# Mutating a nanobody against an EthD family reductase

The target was an EthD family reductase from an Alphaproteobacteria bacterium.

Target sequence: MSKTLIMVMVEKPESVSDNEFNRLYSDDHIPALLGVPGVHGAKRYKLNKVDGDLDVPTYFALYEVDSAETRSSEAWQTAANSGEWADKVRPLITKRMAITLDPID

Starting nanobody, numbered sequentially along the chain: QVQLVETGGGLVQAGGSLRLSCATSGFTFSLYDAGWYRQAPGKERELVASIAVDEDTYYADSVKGRFTISRDNAKNTISLEMNSLKPDDTAVYYCNIRRNGHPDETNWGQGTQVTVSS

All structures and outcomes here were computed predictions, untested by experiment.

1. We begin in the binder's CDR2, with D54S. Asp54 formed salt bridges with the target's Arg71 and Arg96, hydrogen-bonded to Arg71 through its backbone and lay against target Ala98. The mutation was expected to hurt badly, so the starting design remained the incumbent. No reliable binding arrangement emerged, probably because a neutral serine could not pair with two positive arginines.

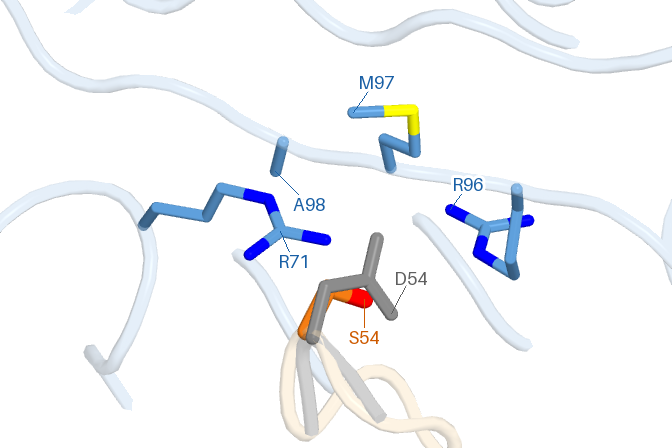
D54S overlaid on the earlier pose, with the old side chain gray, the new one orange, and target Arg71, Arg96, Met97 and Ala98 blue. Throughout, dashed lines are the polar contacts of just the one model drawn; some don't hold up in repeat predictions, and the text doesn't count them.

2. Next came V53D, R98A and G101P. The binder's Val53 grazed target Arg96, while in CDR3, Arg98 brushed target Thr94 and Gly101 shared a backbone hydrogen bond with it. Together they were expected to hurt severely, and the binder could not be placed with confidence. Proline, rigid and lacking an amide hydrogen, may have disrupted the backbone pairing, though any of the three could have been responsible.

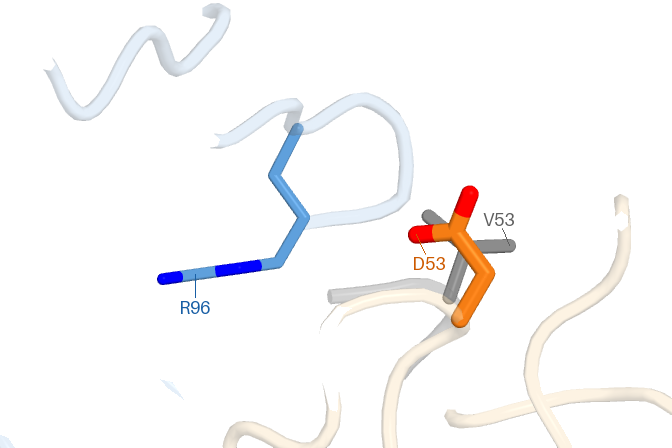
V53D superimposed on the earlier pose, beside target Arg96.

3. This step made R98S alone, replacing the CDR3 arginine that only skimmed target Thr94. It was expected to hurt a great deal and left no dependable complex. So faint a contact did not explain the loss; perhaps the arginine supported the shape of its own loop.

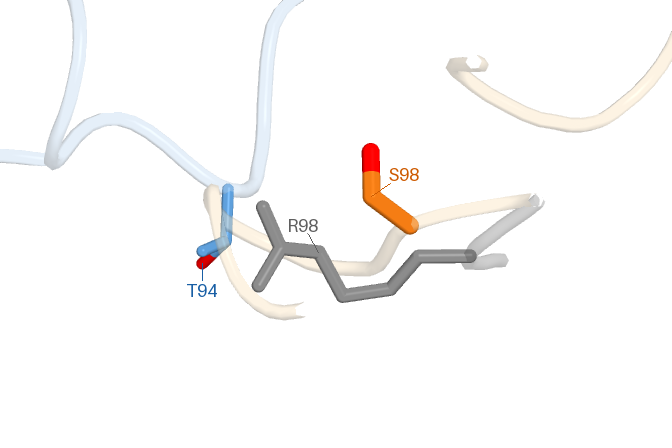
R98S on the earlier pose, near target Thr94.

4. E55T, Y58K and N100Q came together. The binder's Glu55 scarcely reached target Gln77, Tyr58 rested on target Ala86, Arg90 and Pro91, and Asn100 lay against target Lys95 while hydrogen-bonding to the Arg96 backbone. The trio was expected to hurt greatly. Placement became uncertain, and repulsion between the new lysine and Arg90 was one possible cause.

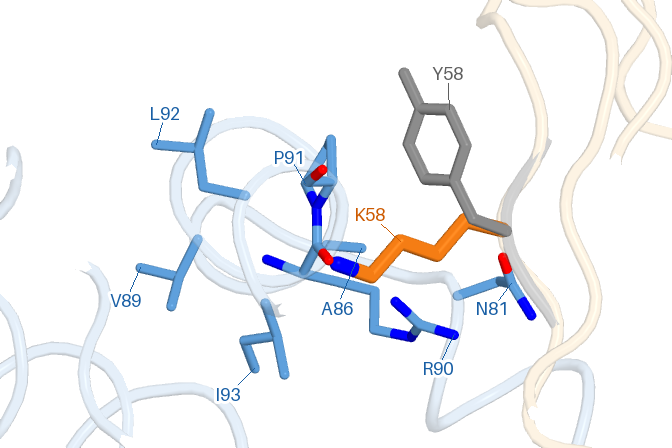
Y58K on the earlier pose, among target residues including Ala86, Arg90 and Pro91.

5. Y58R, N100R and G101L altered the binder's tyrosine beside target Arg90 and Pro91, and both residues that hydrogen-bonded to the target backbone at Thr94 and Arg96. This combination was also expected to hurt badly, with no convincing complex. Two added arginines plausibly suited this positive surface poorly, and leucine may have crowded the backbone pairing.

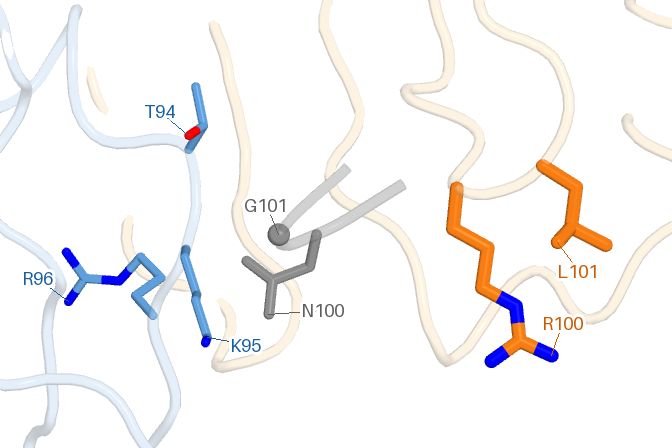
N100R and G101L on the earlier pose, with target Thr94, Lys95 and Arg96.

6. D54P returned to the binder aspartate that bridged target Arg71 and Arg96. Proline there was expected to hurt severely. As with serine, the binder found no clear position, which again suggested a need for the negative charge, although proline may also have distorted the loop.

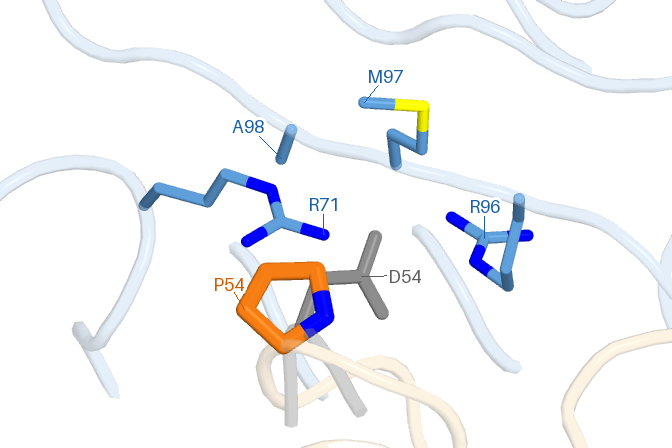
D54P on the earlier pose, facing target Arg71, Arg96, Met97 and Ala98.

7. D56S was paired with N100Y. The binder's Asp56 made salt bridges to target Arg90 and Arg96, and Asn100 hydrogen-bonded to the latter's backbone. The pair was expected to hurt a great deal and gave no trustworthy arrangement. Losing an acid, or forcing a large ring into a small polar site, could each have accounted for that.

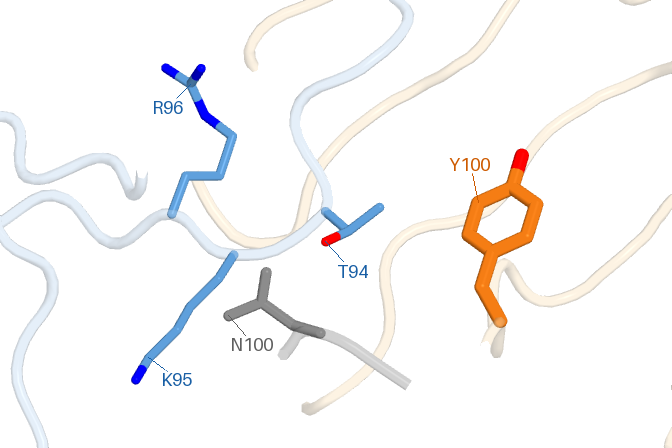
N100Y on the earlier pose, alongside target Thr94, Lys95 and Arg96.

8. V53I, Y58L and R98Y followed. In the binder, Val53 and Arg98 lightly touched target Arg96 and Thr94 respectively, while Tyr58 covered target Ala86, Arg90 and Pro91. These mutations were expected to hurt heavily. No complex was predicted with confidence; losing Arg98 was a reasonable suspect after step 3, but its share could not be separated.

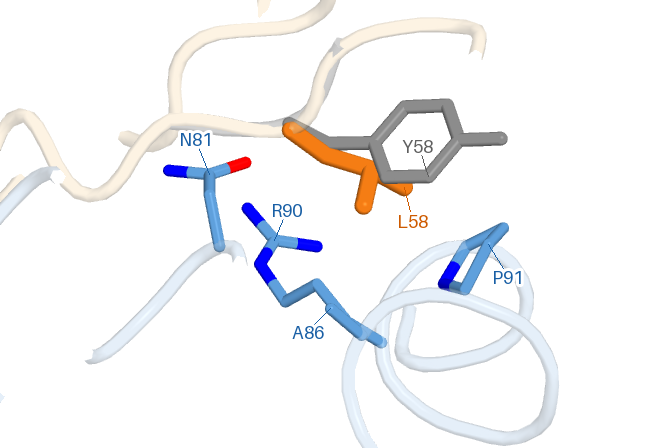
Y58L on the earlier pose, with target Asn81, Ala86, Arg90 and Pro91.

9. Y59F removed the hydroxyl from a CDR2 tyrosine whose backbone hydrogen-bonded to target Asn81. The mutation was expected to help, and this variant became the incumbent. Phe59 kept the bond, which needed no hydroxyl, and the binder's Asp54 gained contact with target Met97. A subtle resettling of the loop may have been the benefit.

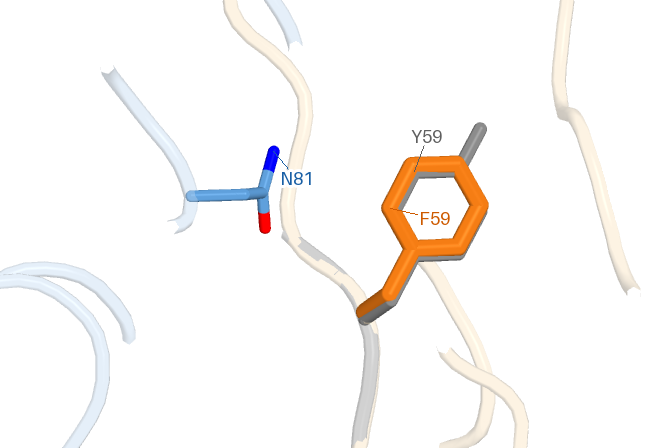
Y59F beside target Asn81.

10. The new incumbent received D33N, Y58E and F59L. Its Asp33, in CDR1, just reached target Thr94, Tyr58 sat on target Pro91, and Phe59 held the backbone bond to target Asn81. The set was expected to hurt and was dropped. Asn33 gained a hydrogen bond to the Thr94 backbone and Glu58 a salt bridge to target Arg90, but Leu59 hardly met Asn81, and binder Lys64 lost its salt bridge to target Asp87. The losses apparently outweighed the gains.

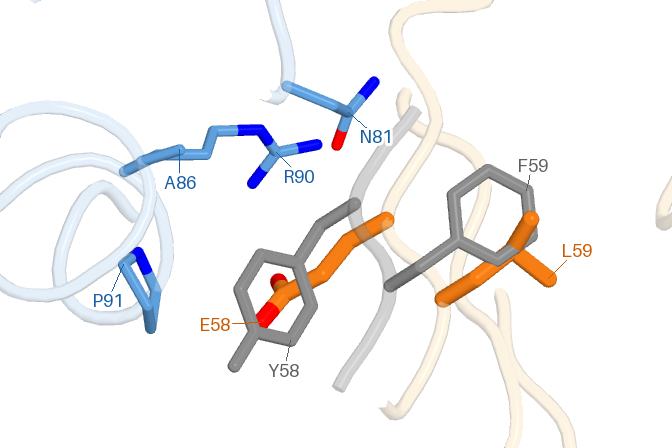
Y58E and F59L with target Asn81, Ala86, Arg90 and Pro91.

11. V53A trimmed the CDR2 valine that made glancing contact with target Arg96. That alone was expected to hurt badly, leaving the binder's position unresolved. The contacts offered little explanation, though valine may have braced the loop carrying Asp54.

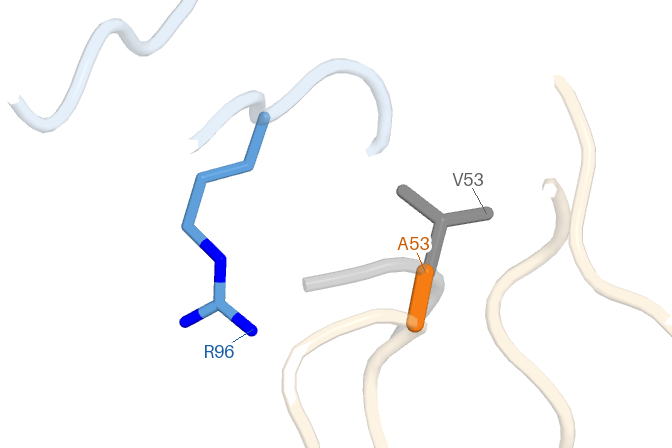
V53A next to target Arg96.

12. D56E, T57I and Y58F changed three CDR2 neighbours. Asp56 paired with target Arg90 and Arg96, Thr57 hydrogen-bonded through its side chain to target Gln77 and Asn81, and Tyr58 leaned on target Pro91. Collectively they were expected to hurt, so the incumbent stayed. Glu56 added a salt bridge to target Arg71 and Phe58 still met Pro91, but Ile57 could hydrogen-bond only through its backbone, and binder Lys64 again lost its bridge to target Asp87. Those missing polar contacts may have cost more than the extra bridge supplied.

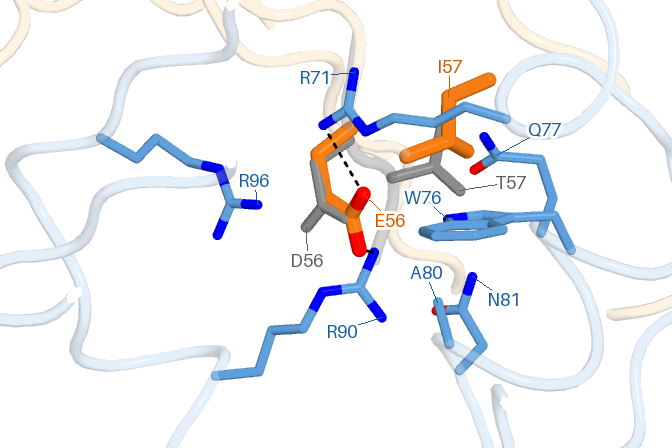
D56E and T57I amid target residues including Arg71, Gln77, Asn81, Arg90 and Arg96.

13. D54G removed the binder side chain that paired with target Arg71 and Arg96, at a position also touching Met97 and Ala98. Glycine was expected to hurt greatly, and no credible complex formed in the prediction. Serine, proline and glycine all lacked the carboxylate, making its loss the simplest shared explanation.

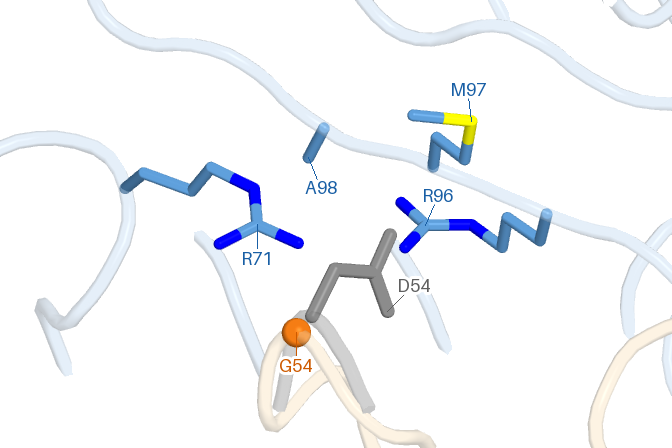
D54G with target Arg71, Arg96, Met97 and Ala98.

14. A52D and G101Q enlarged two small binder residues: Ala52, tucked against target Arg96, and Gly101, bonded backbone to backbone with target Thr94. The two were expected to hurt severely. The binder had no assured placement despite the extra acid near an arginine, perhaps because one or both sites lacked room.

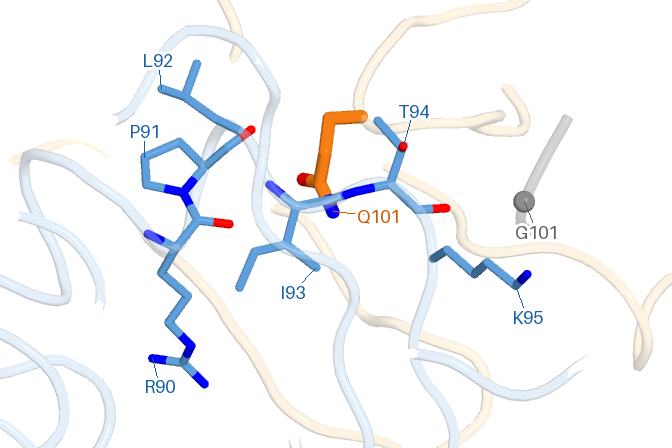
G101Q on the earlier pose, along target residues Arg90 to Lys95.

15. This step combined A34G, S50N and Y58H. Neither Ala34 in CDR1 nor Ser50 in CDR2 touched the target consistently, while Tyr58 lay on target Pro91. The combination was expected to help and became the incumbent. Asn50 hydrogen-bonded to target Arg90, and His58 rested against both Arg90 and Pro91. Fuller engagement of that arginine was a plausible reason, though no single mutation could be credited.

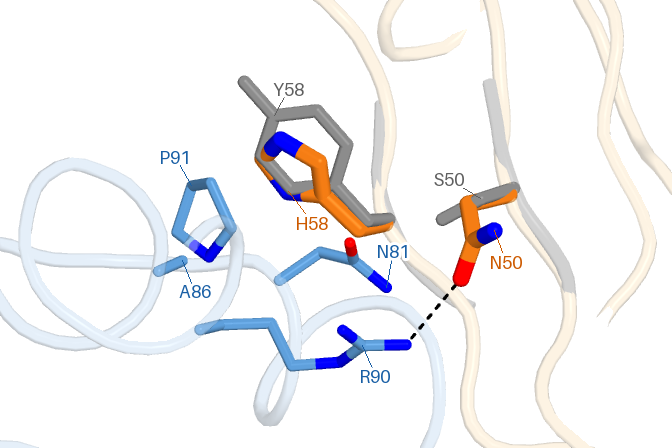
Y58H and S50N with target Asn81, Ala86, Arg90 and Pro91.

16. N50K and P103G replaced the binder asparagine bonded to target Arg90 and the CDR3 proline seated on target Thr94. They were expected to hurt badly and were not kept. The predicted arrangement was unreliable: lysine may have repelled Arg90, and glycine may have loosened CDR3.

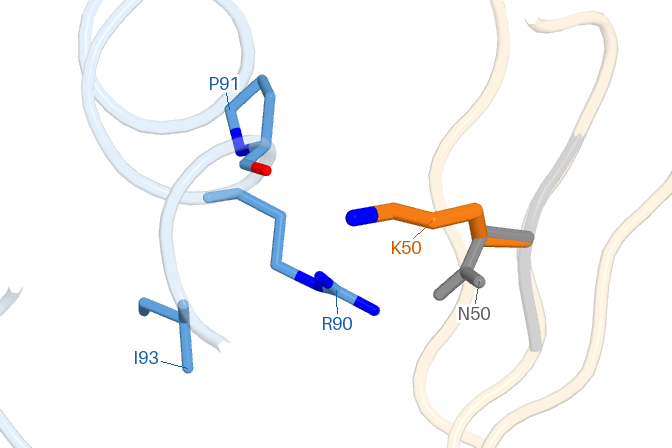
N50K on the earlier pose, near target Arg90, Pro91 and Ile93.

17. E55K came with H58Y, which restored the original tyrosine. The binder's Glu55 had no lasting target contact, and His58 touched target Arg90 and Pro91. This pair was expected to help, and both were kept. Tyr58 met the same two residues and Lys55 found no steady partner, so the contacts left the gain unexplained.

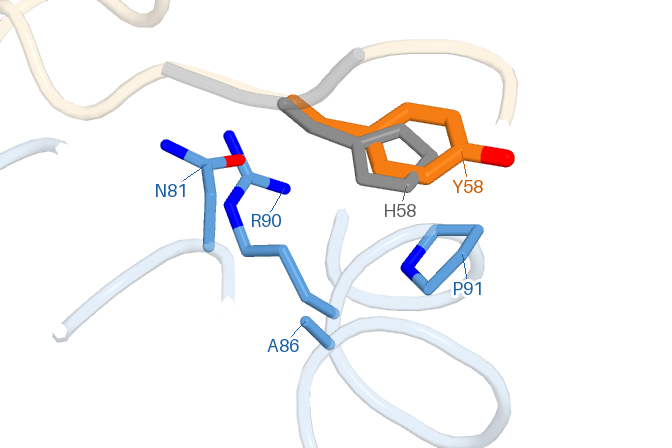
H58Y with target Asn81, Ala86, Arg90 and Pro91.

The best design was the one from step 17, carrying A34G, S50N, E55K and Y59F. Together these were expected to help greatly relative to the start, and the interface was predicted with confidence.

Final sequence: QVQLVETGGGLVQAGGSLRLSCATSGFTFSLYDGGWYRQAPGKERELVANIAVDKDTYFADSVKGRFTISRDNAKNTISLEMNSLKPDDTAVYYCNIRRNGHPDETNWGQGTQVTVSS

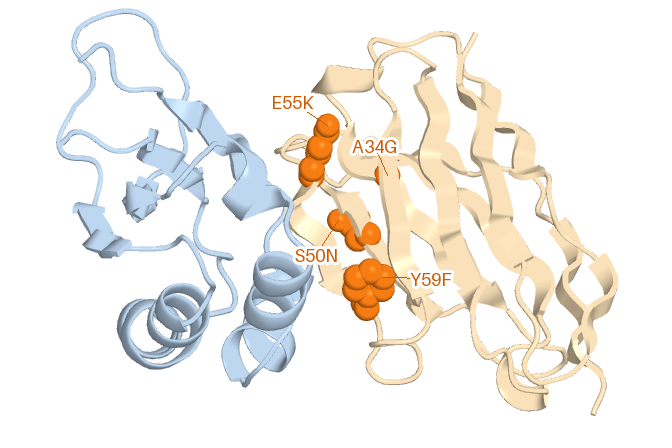
The whole final complex, with the target pale blue, the binder pale orange and side chains that differ from the start as orange spheres.

So what did this target want from a binder? Above all, the predictions favored aspartates at binder positions 54 and 56, facing the target's Arg71, Arg90 and Arg96. Around them, they favored a small Ala52 against Arg96, a hydroxyl-bearing Thr57 and a phenylalanine at 59 beside target Asn81, and a tyrosine or histidine ring at 58 over Arg90 and Pro91. The best design also kept framework Lys64 paired with target Asp87, and Asn100, Gly101 and Pro103 along target Thr94 to Arg96. Most of these preferences were tentative, since few were tested singly.

The predictions argued most clearly against removing the binder's Asp54, shrinking Val53 or replacing Arg98, even though the latter two hardly met the target. Less directly, they argued against positive side chains at binder positions 50, 58 and 100, and against replacing Gly101. Lysine was accommodated at 55, which had no steady contact, so the positive charge to avoid appeared to be charge facing the target's arginines.